# Tuning a minibinder against molybdenum cofactor biosynthesis protein B

An arginine on a loop, with its long stem and positively charged tip, marks one edge of this site on molybdenum cofactor biosynthesis protein B from Gammaproteobacteria. The rest spans helices, strands and another loop.

The target sequence: MSKASDTARSLRVAVLTYSNRRTRADDSTGDLIRAQLLAAGHRIGASAIRHGDAPLMREFLHGWLADPAIDVVISNGGTGITDCMPEAAAPLIGHDIPGFAALFQVLSLQEIGSSGMLSRASAGLAGGKLLFLLPGSENGSRLAMQRLVIPQLDSTTRPCSLAGLLVDE

The starting 84-residue minibinder: PAADEPGYRLIILENARGEELHSIVVPPDPESPERLAAVRLATEFIEDNDLPDVVERLGPPLEPEEIPAARRAMAPFEEFAARR

All structures and outcomes here come from computation, and none is measured at the bench. Each variant mutates the reference, meaning the best binder so far.

## Alanine in place of Val55

Val55, on the binder's third strand, rests against the target's Arg43, Ile44 and Gly45. Is alanine a predicted upgrade?

No, it's a large downgrade, and no reliable binding pose emerges. A lone methyl group may be too small to support this strand against the target.

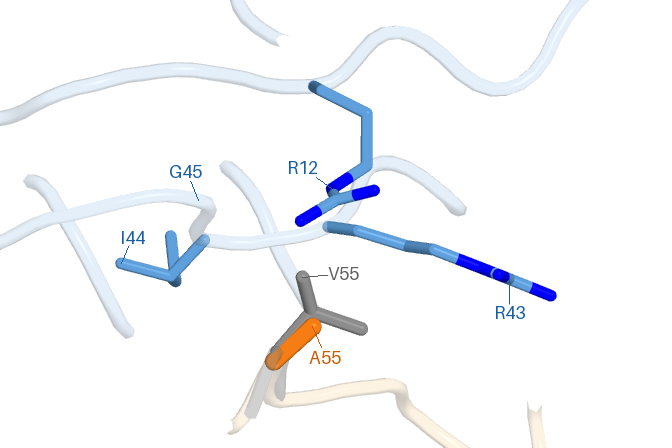
Alanine in place of Val55 near the target's Arg43, Ile44 and Gly45, with the old side chain gray, the new one orange and target residues blue. Only one of the repeated predictions is pictured each time, with dashes for its possible hydrogen bonds; the text follows the consensus of the predictions, so the two can differ.

## Leucine in place of Pro30, lysine in place of Arg35

The binder's loop residue Pro30 touches the target's Ala39, which Arg35, on the binder's first helix, only grazes. What do leucine and lysine do to predicted binding strength?

It increases, and this variant becomes the reference. Leu30 covers the target's Ala35 as well as Ala39, while Lys35 makes no lasting contact. Covering these small nonpolar residues may help, but neither mutation can be credited alone.

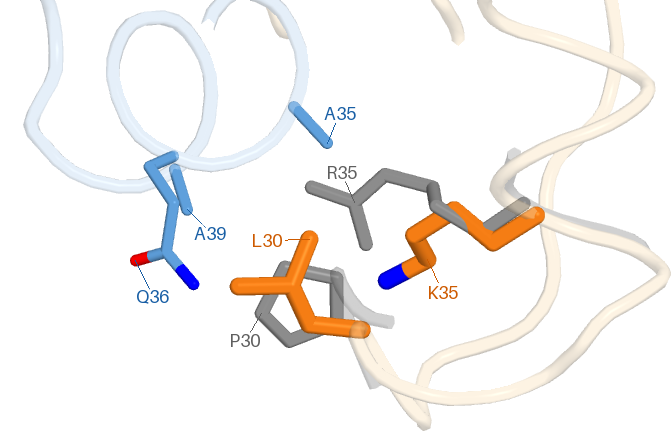
Leucine in place of Pro30 and lysine in place of Arg35, near the target's Ala35 and Ala39.

## Methionine in place of Leu36

Leu36, on the first helix, brushes the target's Asp31, Leu32 and Ala35. Were the binder to carry methionine, how would it fare?

Likely worse than the reference. Met36 leans on Asp31 and Leu32, but the binder's Val55 loses the target's Arg12, and its Arg57 nears the target's like-charged Arg43. The longer side chain may nudge the binder out of position.

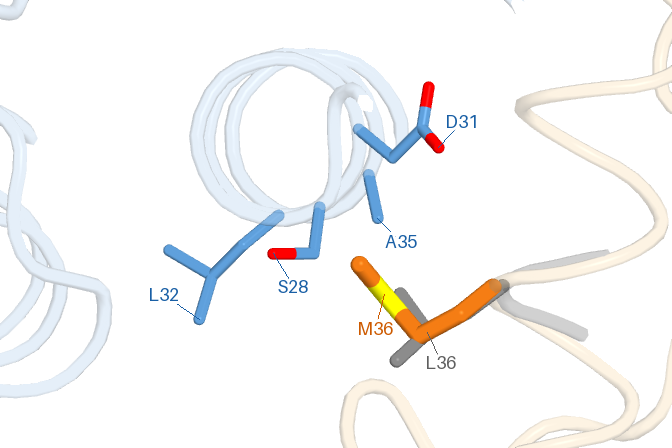
Methionine in place of Leu36, near the target's Asp31, Leu32 and Ala35.

## Aspartate in place of Glu44, arginine in place of Glu56

The binder's helical Glu44 lies against the target's Arg24 and hydrogen-bonds to its backbone at Ala25. Glu56, on the third strand, touches the target's Ile44 and shares a backbone hydrogen bond with it. Is this pair a predicted upgrade?

No, it's a steep downgrade, leaving no trustworthy pose. Aspartate may fall short of the loop, or arginine may be repelled by the target's nearby Arg34; the two effects cannot be separated.

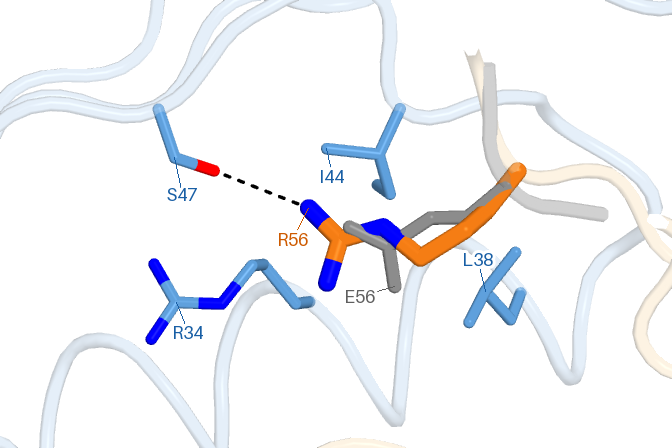
Arginine in place of Glu56, near the target's Arg34, Leu38 and Ile44.

## Tyrosine in place of Arg40

Arg40, on the first helix, packs against the target's Ala25 and Asp31, hydrogen-bonding to the former's backbone and forming a salt bridge with the latter. How does tyrosine affect predicted binding strength?

It falls sharply, and the model cannot place the binder with confidence. Tyrosine gives up the salt bridge, and its broad, rigid ring may not fit where a flexible chain does.

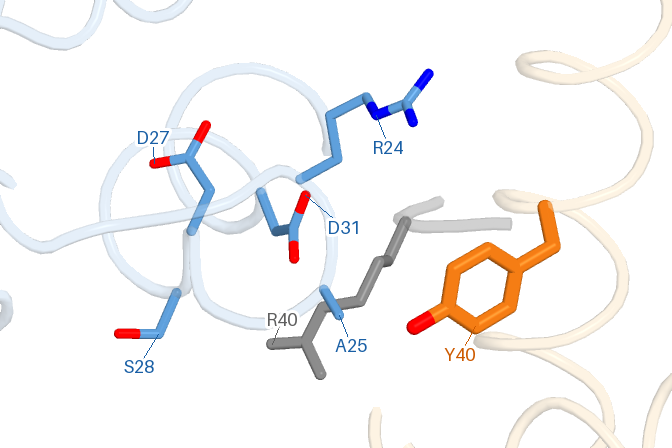
Tyrosine in place of Arg40, laid onto the reference pose near the target's Ala25 and Asp31.

## Aspartate in place of Val39, tryptophan in place of Glu47

On the binder's first helix, Val39 meets the target's Asp31 and Ala35, and Glu47 meets its Arg24. How would a variant with both mutations fare?

Likely far worse than the reference, with no dependable pose. Aspartate would put a negative charge beside Asp31, while tryptophan replaces an acid beside Arg24 with a bulky ring. Either could be responsible.

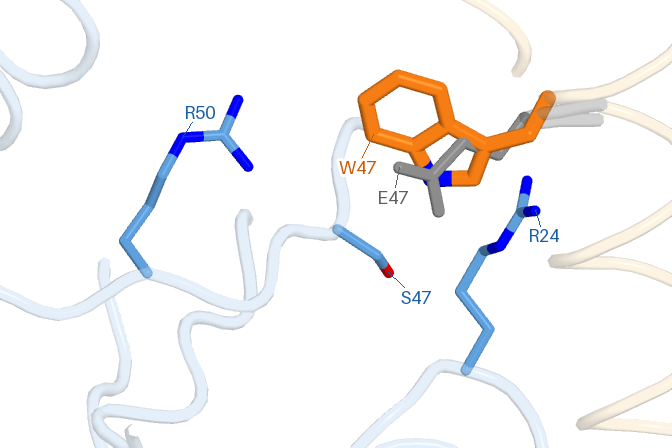
Tryptophan in place of Glu47, laid onto the reference pose near the target's Arg24 and Ser47.

## Isoleucine in place of Glu56

The binder's Glu56 holds the target's Ile44 through packing and a backbone hydrogen bond. Is isoleucine a predicted upgrade?

Yes, and it joins the reference. Ile56 keeps both interactions and also reaches the target's Leu38. A branched, nonpolar side chain suits both a strand and these greasy neighbors, which probably outweighs losses elsewhere, including the salt bridge from the binder's Arg40 to the target's Asp31.

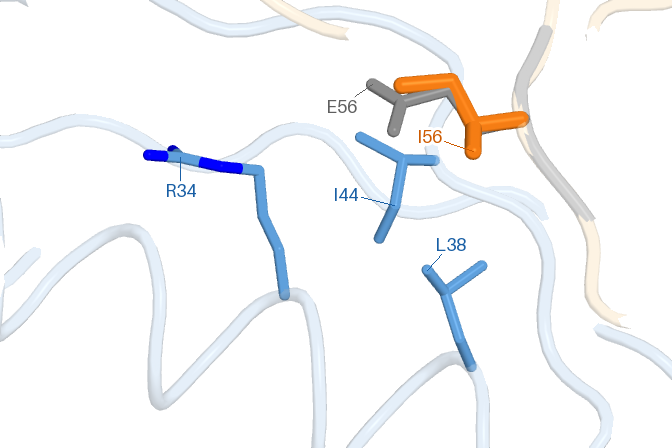
Isoleucine in place of Glu56, near the target's Leu38 and Ile44.

## Proline in place of Glu47

The binder's helical Glu47 forms a salt bridge with the target's Arg24. What is proline's impact on predicted binding strength?

It decreases greatly. Pro47 merely grazes the target's Ser47, the salt bridge disappears, and the binder's Ile56 stops packing against the target's Ile44. Proline also lacks the backbone hydrogen that helices rely on, so distortion may compound the lost charge.

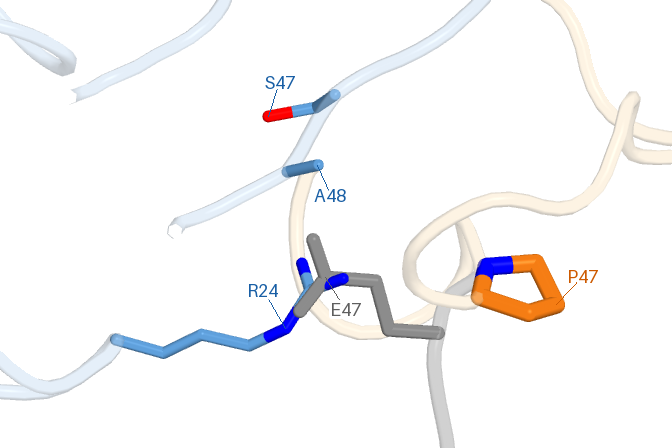
Proline in place of Glu47, near the target's Arg24 and Ser47.

## Histidine in place of Val55

The binder's Val55 now touches the target's Arg43 and Gly45. How would histidine fare on this strand?

Likely on par with the reference, which stays unchanged. His55 keeps only the Arg43 contact. Given the alanine result, this position seems to need some bulk without being particular about shape.

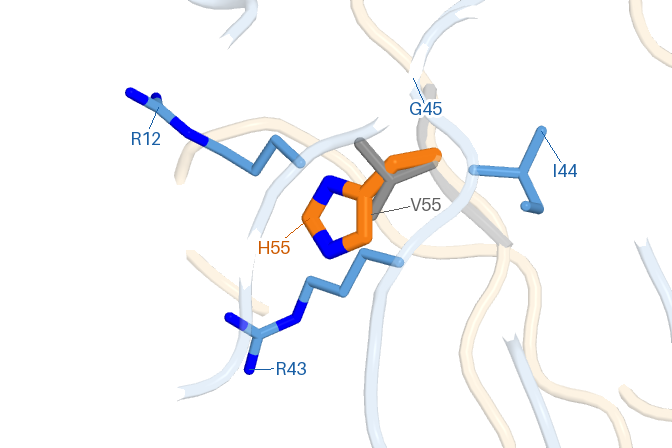
Histidine in place of Val55, near the target's Arg43 and Gly45.

## Phenylalanine in place of Lys35

Lys35, on the binder's first helix, has no stable partner on the target. Is phenylalanine a predicted upgrade?

Yes, it's an upgrade and is carried forward. Phe35 settles against the target's Ala35, and the binder's Arg40 and Thr43 gain packing against the target's Arg24 and Arg34, respectively, though some other contacts lapse. The ring plausibly covers nonpolar surface that lysine leaves open.

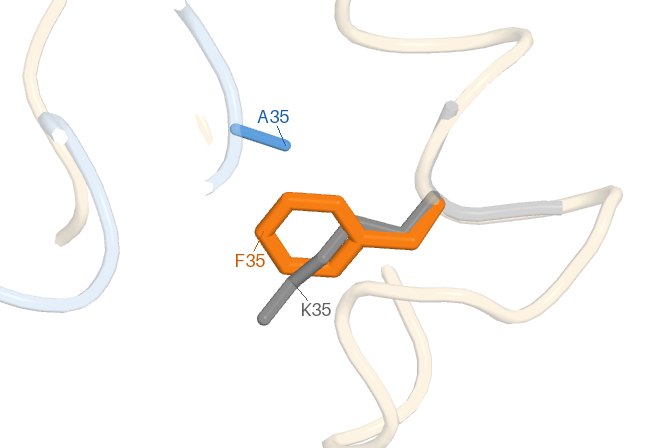
Phenylalanine in place of Lys35, near the target's Ala35.

## Leucine in place of Ile11

Ile11, on the binder's first strand, no longer touches the target consistently. What does leucine do to predicted binding strength?

It is essentially unaffected, so isoleucine stays. Leu11 reaches the target's Leu38, as does the binder's Val39, but its Glu47 loses the target's Ser47. Gains and losses may simply cancel.

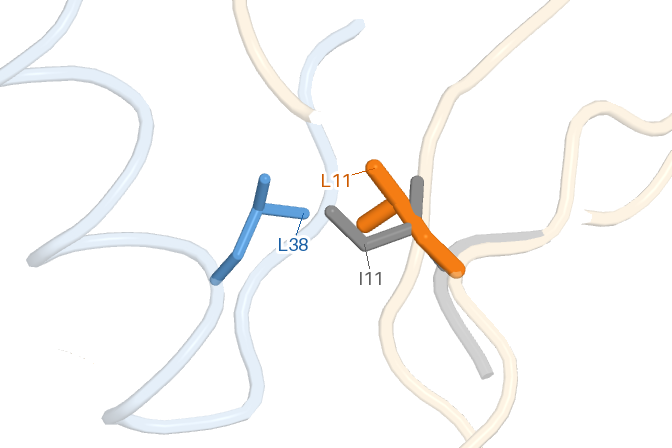
Leucine in place of Ile11, near the target's Leu38.

## Tyrosine in place of Arg40, leucine in place of Thr43

On the first helix, Arg40 contacts the target's Arg24 and Ala25, while Thr43 contacts its Arg24 and hydrogen-bonds to its Arg34. How would the binder fare with both mutations?

Likely far worse than the reference; no convincing pose is found. Leucine cannot make threonine's hydrogen bond, but tyrosine alone is just as disruptive in the earlier variant, so leucine's share is unknown.

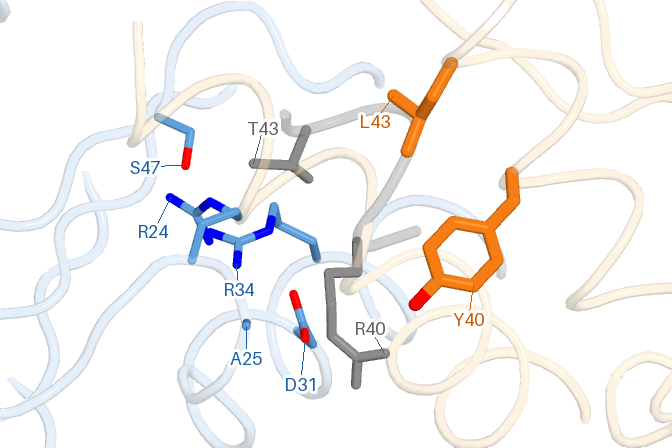
Tyrosine in place of Arg40 and leucine in place of Thr43, laid onto the reference pose near the target's Arg24, Ala25 and Arg34.

## Valine in place of Ile56

The binder's Ile56 packs against the target's Leu38 and Ile44, with a backbone hydrogen bond to Ile44. Is valine a predicted upgrade?

No, it's a sideways move, and isoleucine remains. Val56 preserves these interactions, although some contacts from the first helix fade. Branched, nonpolar character appears to matter more than one extra carbon.

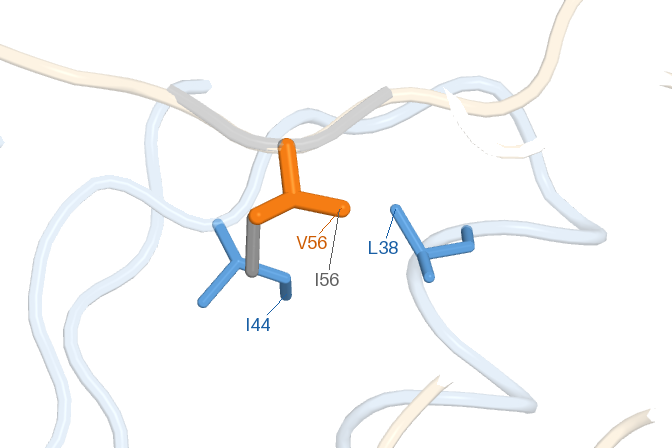
Valine in place of Ile56, near the target's Leu38 and Ile44.

## Isoleucine in place of Glu20, proline in place of Leu30

Both are binder loop residues: Glu20 has no steady target contact, and Leu30 touches the target's Ala39. How does the pair affect predicted binding strength?

It increases, making this the new reference. Ile20 makes no steady contact either, while Pro30 covers the target's Ala35 and Ala39, and the binder's Glu31 gains a hydrogen bond to the target's Gln146. Proline may stiffen the loop. Yet the reverse mutation is part of an earlier gain, so the contacts do not establish which residue is preferable.

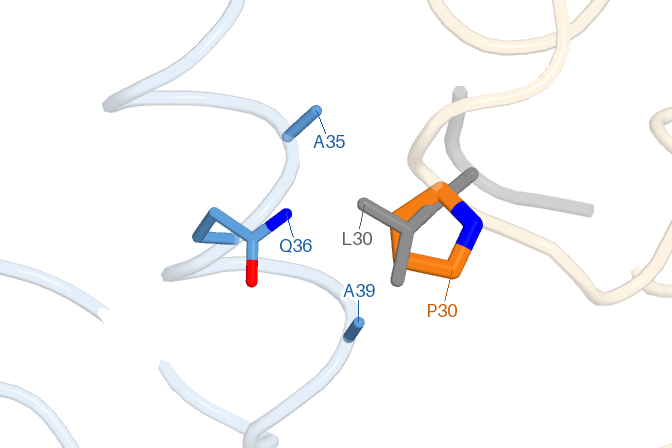
Proline in place of Leu30, near the target's Ala35 and Ala39.

## Glutamine in place of Glu44

The binder's helical Glu44 rests against the target's Arg24. How would glutamine fare?

Likely level with the reference, which keeps glutamate. Gln44 makes the same contact at nearly the same size, suggesting that the negative charge is dispensable here.

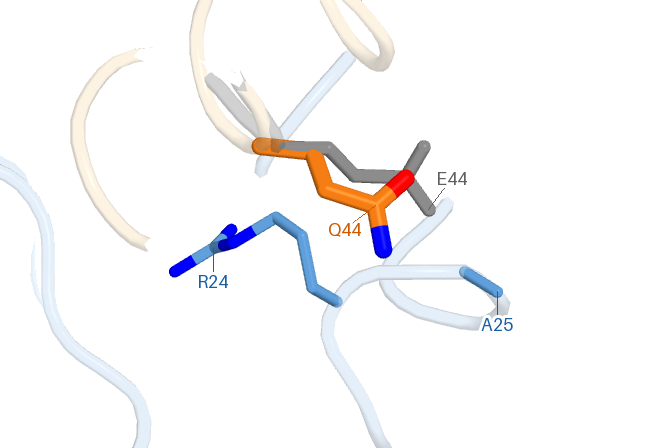
Glutamine in place of Glu44, near the target's Arg24 and Ala25.

## Proline in place of Glu31, tyrosine in place of Leu36

The binder's loop residue Glu31 forms a salt bridge with the target's Arg142 and a hydrogen bond with its Gln146. Leu36 skims the target's Asp31, Leu32 and Ala35. Is this pair a predicted upgrade?

No, it's a downgrade. Tyr36 packs against Leu32 and Ala35, but Pro31 makes no steady contact, and the binder's Pro30 loses Ala35. The missing polar bonds may explain this, though tyrosine could also crowd the interface, as methionine may.

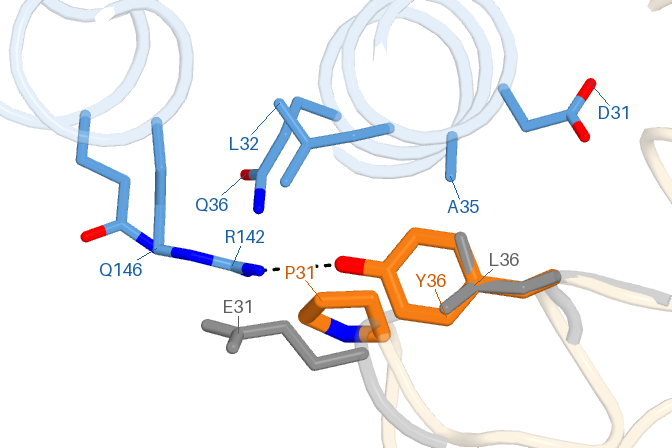
Proline in place of Glu31 and tyrosine in place of Leu36, near the target's Leu32, Ala35, Arg142 and Gln146.

## Leucine in place of Arg40

The binder's Arg40 now lies against the target's Ala25 and Asp31 without a salt bridge. What is leucine's impact on predicted binding strength?

It hardly changes, and arginine stays. Leu40 retains only the Ala25 contact. The charge seems unnecessary in this reference, which suggests that tyrosine's trouble is its ring.

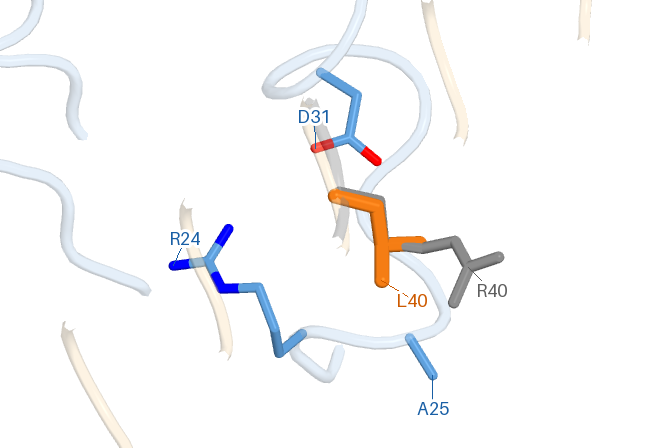
Leucine in place of Arg40, near the target's Ala25 and Asp31.

## Threonine in place of Val39

The binder's helical Val39 sits against the target's Asp31, Arg34 and Ala35. How would threonine fare?

Likely on par with the reference, so valine is kept. Thr39 retains only Arg34, while the binder's Phe35 picks up the target's Leu38. Threonine's similar shape and lack of charge probably make it tolerable.

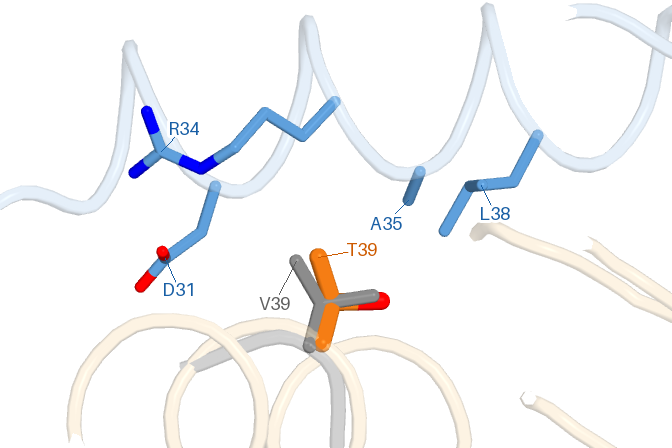
Threonine in place of Val39, near the target's Asp31, Arg34 and Ala35.

## What the target wants

The best design overall is: PAADEPGYRLIILENARGEILHSIVVPPDPESPEFLAAVRLATEFIEDNDLPDVVIRLGPPLEPEEIPAARRAMAPFEEFAARR

It carries isoleucine in place of Glu20, phenylalanine in place of Arg35 and isoleucine in place of Glu56, with Pro30 restored. Its interface is modelled with confidence, and it is predicted to bind far better than the starting design.

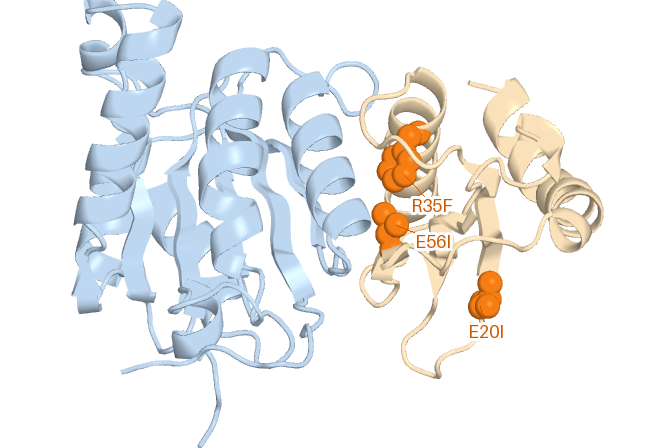
The final complex, with the target pale blue, the binder pale orange and side chains that differ from the start as orange spheres.

The predictions favor nonpolar cover for the target's Ala35, Leu38, Ala39 and Ile44. On the binder, that means phenylalanine at 35, proline or leucine at 30, and isoleucine or valine at 56, backed by Leu58 and a backbone hydrogen bond to Ile44. Binder position 55 appears to need more than a methyl group, while 39 accepts valine or threonine.

Around that patch, the favored binder keeps polar partners: Glu47 for the target's Arg24, Thr43 for its Arg34, and Glu31 for its Arg142 and Gln146, though the last two binder residues are never mutated alone. Binder position 44 takes glutamate or glutamine, and 40 takes arginine or leucine.

The predictions argue against tyrosine at binder position 40, proline at 47, alanine at 55 and methionine at 36. Aspartate at 39 or 44, arginine at 56, tryptophan at 47, proline at 31 and tyrosine at 36 are suspect too, but each is seen only alongside a second mutation.